The target was the hydrogenase nickel incorporation protein HypA from Archangiaceae: MSEAVLAQRVLQTILERGGYWTGSRIRVVRGWVAETDSVCPERLSSHFAAQARGTRAEGARLALNLIHVEARCRACGRTYAPVHSLLRCPVCGSGNGEQLGQTGLSVTSVEVY

The starting design was a 64-residue minibinder: DELDLELFIDFDDPNLSLEEIKELAKKEAEERAEKRGYEIVKFEFRPDKNGGVSPVRLKKKKSN

In silico complex, binder last:
Amino acid sequence: MSEAVLAQRVLQTILERGGYWTGSRIRVVRGWVAETDSVCPERLSSHFAAQARGTRAEGARLALNLIHVEARCRACGRTYAPVHSLLRCPVCGSGNGEQLGQTGLSVTSVEVY
Amino acid sequence: DELDLELFIDFDDPNLSLEEIKELAKKEAEERAEKRGYEIVKFEFRPDKNGGVSPVRLKKKKSN
């Protein structure tokens, strides 16, 4: 999942689930992202900032824990971090891999002004 | 000194009543506040399809 799509889901979550403090603007977003690809924090923040313009999340800082979910090769047993979310062993080339955990995205809290 | 948050709390257990979910949300909010050195001075719980959202006001505990 791309940084642009991840940023969109974060923004959608905080705008749809939150907003209970009257007149509040979002200052900090906390949570985690687990993906089978590396997630660039700078690119994620840049996409979020662009998408948040004009919303109550404009200018909010992302404080997300970024987790790269690993895989295990069933052919040779090697544990590896997938590239582009491909479960392909970098040693033996086998596509027969086992994902070692669930991917996901969660916002755990927002701080408001 | 004070901090306003919205805590996003997810419960997907269909066997929990709303009262049980609210109690669990209160406990979760207290644990998160304690971990950061805060106490809760205002707590609400707003159920939603994923569990709920708790608007809370935290006050920093004495640092010395």

The binder's first strand paired with a target strand, with Asp4, Glu6 and Phe8 making backbone hydrogen bonds to target Val112, Val110 and Thr108. Alongside lay a target helix bearing Thr13, Ile14 and Arg17, then a loop of Gly18, Gly19, Tyr20 and Trp21. All structures and binding outcomes here were computed, not measured. Each trial edited the current lead, initially the starting design.

In trial 1, Phe8Ile/Asp10Gly/Arg46Lys gave a predicted interface far worse than that of the current lead. Ile8 kept the strand pairing but lost the ring's contacts with target Thr13, Ile14, Gly18 and Val110, while Gly10 gave up a salt bridge to target Arg17. Lys46 still lay against target Tyr20, so the first two edits were the likelier causes.

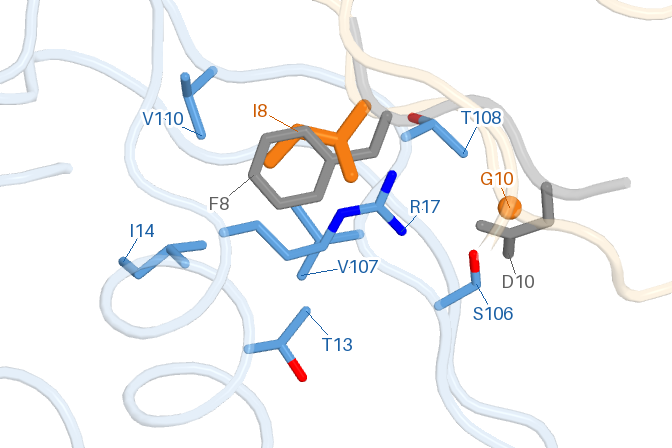
Phe8Ile/Asp10Gly near target Ile14, Arg17 and Val110, with old side chains gray, new ones orange and target residues blue. Throughout, dashed lines are the polar contacts of just the one model drawn; the discussion ignores those that don't recur across predictions.

The Glu6Arg/Asn50Pro/Pro55Glu variant of trial 2 was predicted to bind far more weakly, and could not be placed reliably. Glu6 had hydrogen-bonded to the target loop's backbone and formed a salt bridge with target Arg56, roles that suit a carboxylate. Reversing its charge may have hurt, as may putting a charge where Pro55 had met target Tyr20 and Trp21.

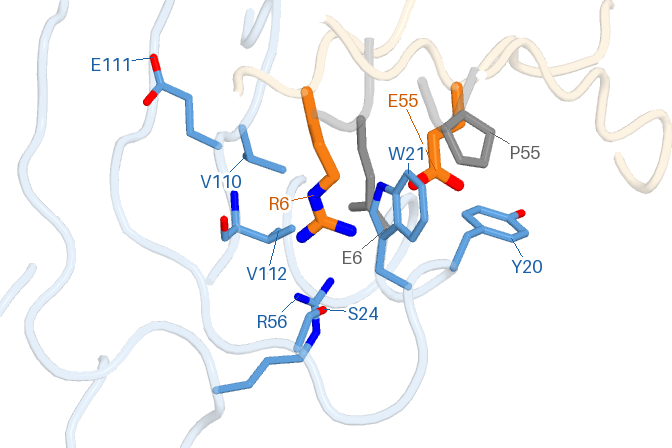
Glu6Arg/Pro55Glu laid onto the earlier pose, beside target Tyr20, Trp21 and Arg56.

Modelled with the target in trial 3, Leu5Tyr/Gly52Thr/Arg57Gln seemed a far weaker binder, with no dependable binding position. Leu5 and Arg57 had both contacted target Trp21, and the Gly52 backbone had bonded to target Arg17. Threonine cannot easily adopt some glycine conformations, which offered one possible explanation.

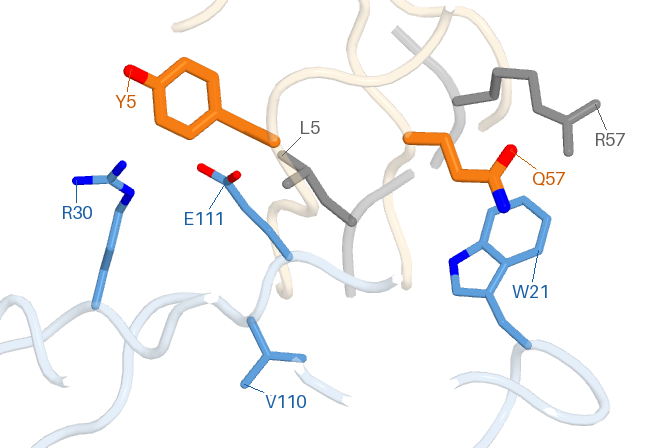
Leu5Tyr/Arg57Gln superimposed on the earlier pose, near target Trp21 and Glu111.

Trial 4 brought Asp4Lys/Glu20Asp/Lys42Phe, and predicted affinity improved. Lys4 preserved the strand pairing and added packing against target Val112. Phe42 reached both target Tyr20 and Trp21, where lysine had met only the tryptophan, and binder residue 20 made no lasting contact. Fuller coverage of this hydrophobic patch plausibly helped, though no edit was isolated. The variant became the current lead.

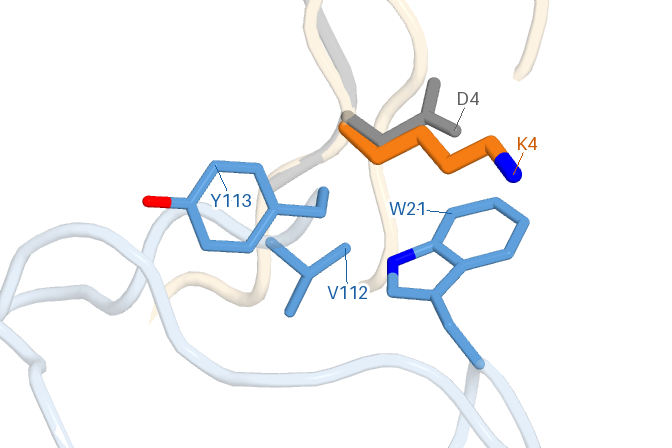
Asp4Lys beside target Trp21, Val112 and Tyr113.

Carrying Leu3Lys/Asn50Phe/Lys61Arg in trial 5, the binder roughly matched the current lead in computed strength. Residue 3 still only grazed target Glu111, Phe50 rested on target Arg17 as asparagine had, and residue 61 stayed out of the interface. The edits were not kept.

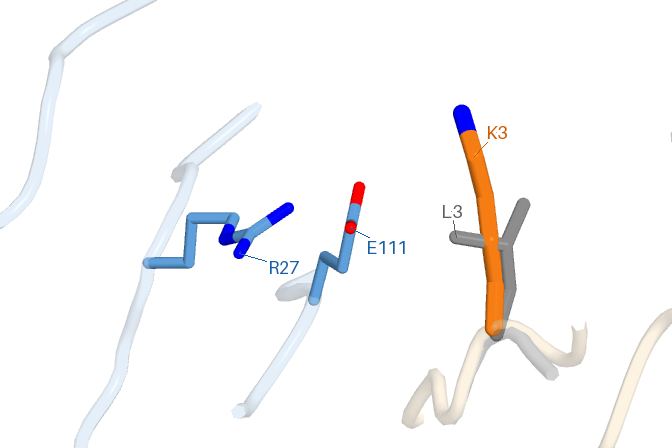
Leu3Lys near target Arg27 and Glu111.

With Phe8Ser/Asp10Gln/Pro55Leu in trial 6, predicted engagement of the target waned sharply, and no credible complex emerged. Serine was presumably too small and polar to fill the space Phe8 occupied between the target's helix and strand, and neutral Gln10 could not form the salt bridge to target Arg17. The effect of Leu55 could not be separated.

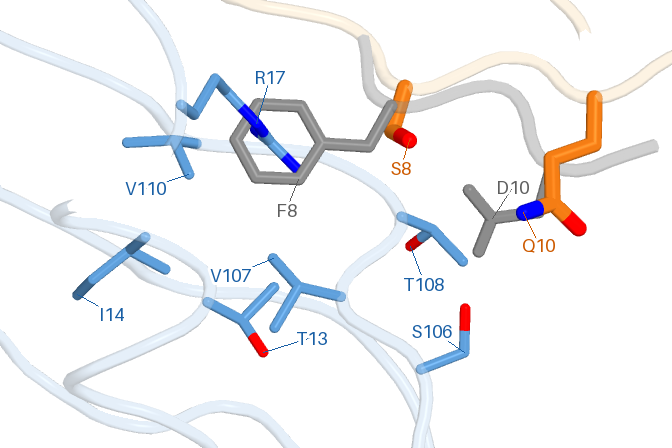
Phe8Ser/Asp10Gln among target Thr13, Ile14, Arg17 and Val110.

In trial 7, Leu7Ile/Asp10Asn/Asn50Phe gave a predicted interface about equal to that of the current lead, which stayed. Ile7 remained marginal, Asn10 replaced the salt bridge to target Arg17 with a hydrogen bond, and Phe50 lay against target Glu16 and Arg17. The charge at binder position 10 thus appeared dispensable here, pointing to the loss of Phe8 as a likelier problem in trials 1 and 6.

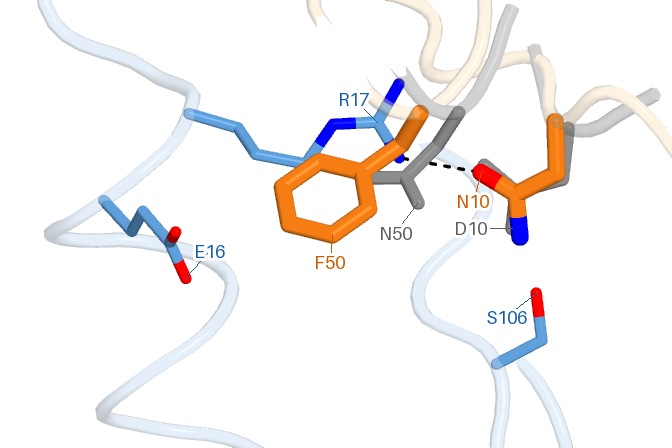
Asp10Asn/Asn50Phe around target Glu16, Arg17 and Ser106.

The Leu3Lys/Arg46Ile/Asn50Phe variant of trial 8 was expected to bind about as well as the current lead, and was set aside. Lys3 formed a salt bridge with target Glu111, while Ile46 and Phe50 maintained packing on target Tyr20 and Arg17. Hydrogen bonds from binder Arg32 to target Ser109 and binder Glu44 to target Tyr20 disappeared, perhaps offsetting the gain.

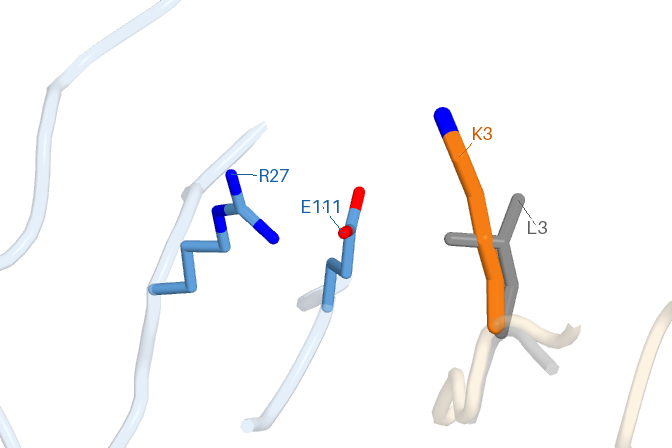
Leu3Lys with target Arg27 and Glu111.

Modelled in trial 9, Leu5His/Asn50Phe/Pro55Ala seemed no different as a binder. His5 still met target Glu111, although the backbone hydrogen bond to target Trp21 was lost, and Phe50 covered target Glu16 and Arg17. Ala55 retained contact with both target Tyr20 and Trp21, suggesting that a methyl group sufficed there. The current lead was unchanged.

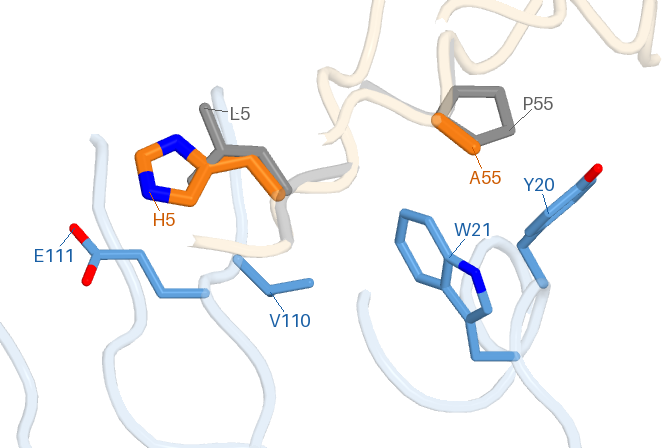
Leu5His/Pro55Ala near target Tyr20, Trp21 and Glu111.

Trial 10 brought Leu3Tyr/Glu6Asp/Arg57Tyr, and predicted affinity worsened. Asp6 kept the strand pairing and a bond to target Gly19, but lost the bond to the target Tyr20 backbone and all of glutamate's packing. Tyr3 and Tyr57 rested on target Arg27 and Trp21, respectively. Since aspartate has the same charge but is one methylene shorter, reach probably mattered at position 6.

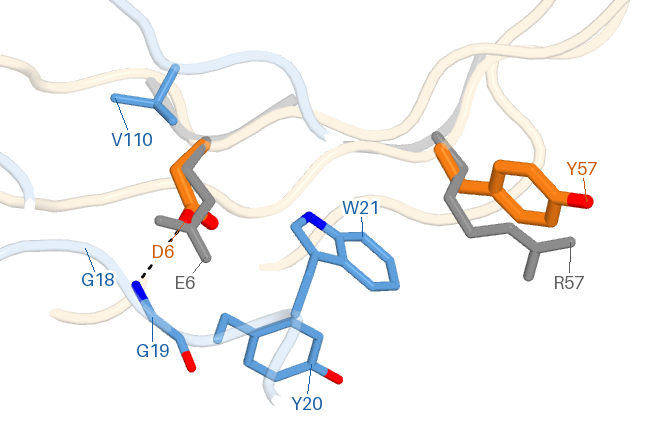
Glu6Asp/Arg57Tyr beside target Gly19, Tyr20 and Trp21.

Carrying Ala25Gly/Glu31Arg/Pro55Ala in trial 11, the binder formed a stronger computed interaction than the current lead. Its helix residues 25 and 31 had no persistent target contact before or after, and Ala55 lay against target Tyr20 and Trp21 as proline had. Binder Leu5 lost its bond to target Trp21, and binder Val53 its packing on target Arg17. The contacts did not explain the gain, but all three edits were carried forward.

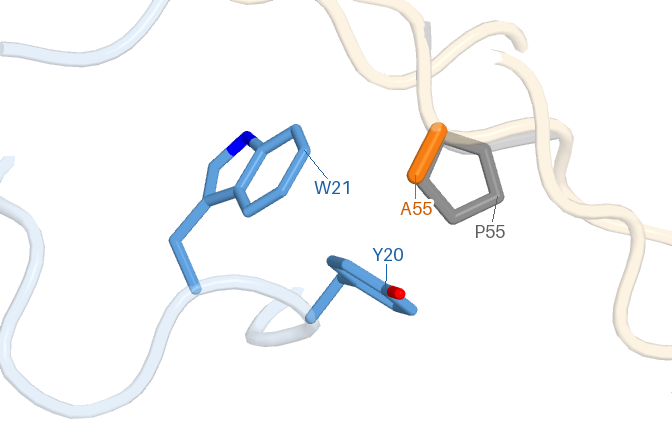
Pro55Ala against target Tyr20 and Trp21.

With Leu5Met/Leu7Lys/Asn50Val in trial 12, predicted engagement fell steeply and the binder's placement became uncertain. Leu5 had rested on target Glu111, whereas Leu7 had only brushed target Thr108 and Ser109, and Asn50 target Arg17. These modest contacts did not account for so large a loss, although two edits lay in the pairing strand and might have disturbed it.

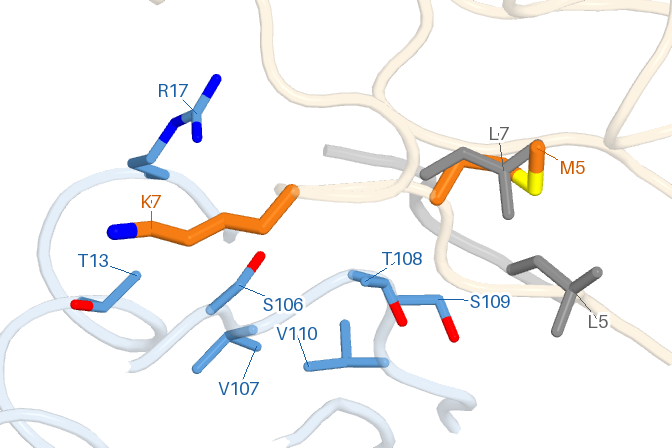
Leu5Met/Leu7Lys laid onto the earlier pose, along target Thr108, Ser109 and Val110.

In trial 13, Leu5Val/Glu44Gly/Val53Thr gave a predicted interface comparable to that of the current lead. Val5 made only glancing contacts, and Gly44 gave up packing and a hydrogen bond with target Tyr20. New bonds from binder Thr53 and Arg46 to the target backbone around Arg17 may have compensated. The variant was not adopted.

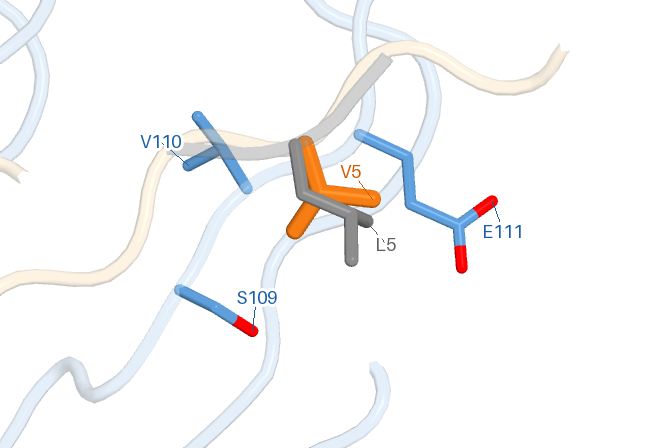
Leu5Val beside target Ser109, Val110 and Glu111.

The Lys4Phe/Leu7Ala/Val56Asp variant of trial 14 was predicted to bind far more weakly. The binder shifted, residue 4 lost its packing and its backbone pairing with target Val112, and Phe8 slipped off target Ile14. Leu7 and Val56 had scarcely met the target, so shrinking one and charging the other may instead have unsettled the binder's own sheet.

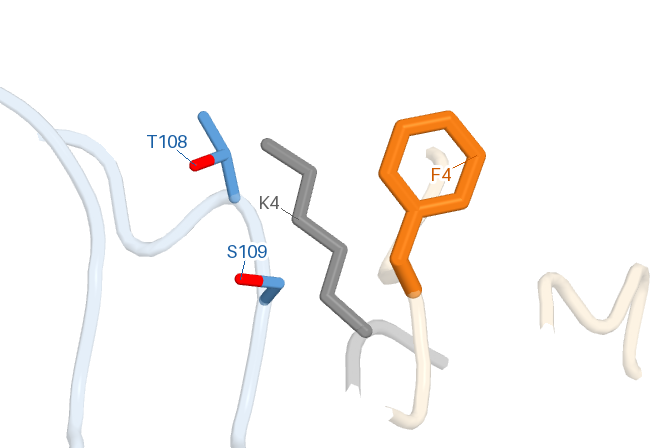
Lys4Phe with the old binder laid onto the new pose, near target Thr108 and Ser109.

Modelled in trial 15, Lys4Asp/Phe42Lys/Ala55Gly seemed a weaker binder. Asp4 kept the contacts of lysine, but Lys42 no longer reached target Tyr20, and Gly55 only skimmed target Tyr20 and Trp21. Thinner packing on these rings was the likely cause, consistent with a contribution from Phe42 in trial 4.

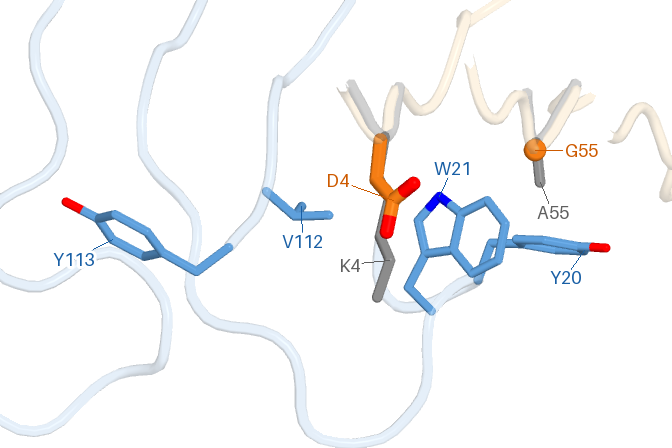
Lys4Asp/Ala55Gly near target Tyr20, Trp21 and Val112.

Trial 16 brought Leu3Tyr/Glu6Ile/Phe42Asp, and predicted affinity worsened greatly. Ile6 fitted against the target loop but had no carboxylate to bond to the backbone of target Gly19 and Tyr20, while Asp42 lost both aromatic partners. A new hydrogen bond from Tyr3 to target Glu111 apparently could not make up for these losses.

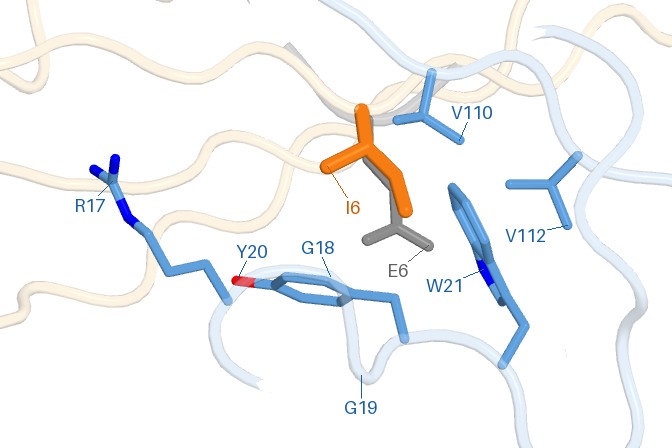
Glu6Ile among target Gly18, Gly19, Tyr20 and Trp21.

Carrying Lys4Leu/Arg36Tyr/Ala55Asp in trial 17, the binder formed a weaker computed interaction than the current lead. Leu4 preserved the contacts of lysine, and Tyr36 removed a positive charge near target Arg30. Asp55 still touched target Tyr20 and Trp21, but binder Glu6 and Arg57 lost their respective packing on them. A carboxylate probably suited this aromatic surface poorly.

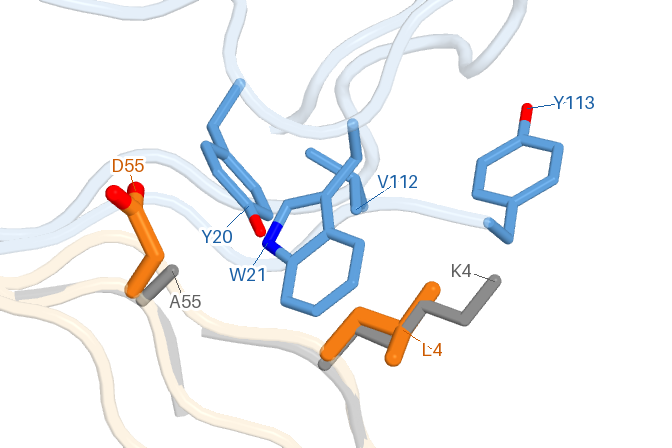
Lys4Leu/Ala55Asp beside target Tyr20, Trp21 and Val112.

The best design was that of trial 11, which carried Asp4Lys/Glu20Asp/Ala25Gly/Glu31Arg/Lys42Phe/Pro55Ala and was predicted to bind far better than the start: DELKLELFIDFDDPNLSLEDIKELGKKEAERRAEKRGYEIVFFEFRPDKNGGVSAVRLKKKKSN

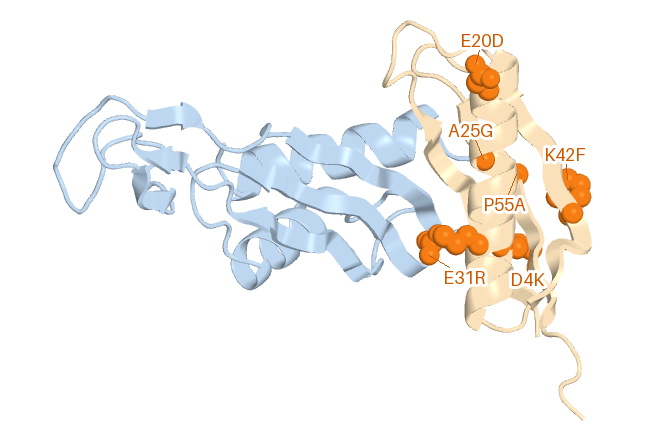
The final complex, with the target pale blue, the binder pale orange and side chains that differ from the start as orange spheres.

The predictions favored a binder that paired with the target strand through positions 4, 6 and 8. At position 8 they favored phenylalanine, spanning target Ile14 and Val110. At position 6 they favored glutamate, with the length and polarity to bond to the target loop's backbone. Position 4 kept its pairing with lysine, aspartate or leucine. Against target Tyr20 and Trp21, the preferred arrangement was an aromatic ring at binder position 42 and a compact nonpolar residue, alanine or proline, at 55. Aspartate or asparagine at binder position 10 served target Arg17, while extra contacts from positions 3 and 50 brought no evident gain.

The predictions disfavored smaller side chains at binder position 8, a shorter, nonpolar or positive one at 6, charge at 42, and glycine or an acid at 55. Edits that might disturb the binder's sheet also looked risky, even where direct contact was slight. Because every trial combined edits, these preferences remained inferences from recurring patterns.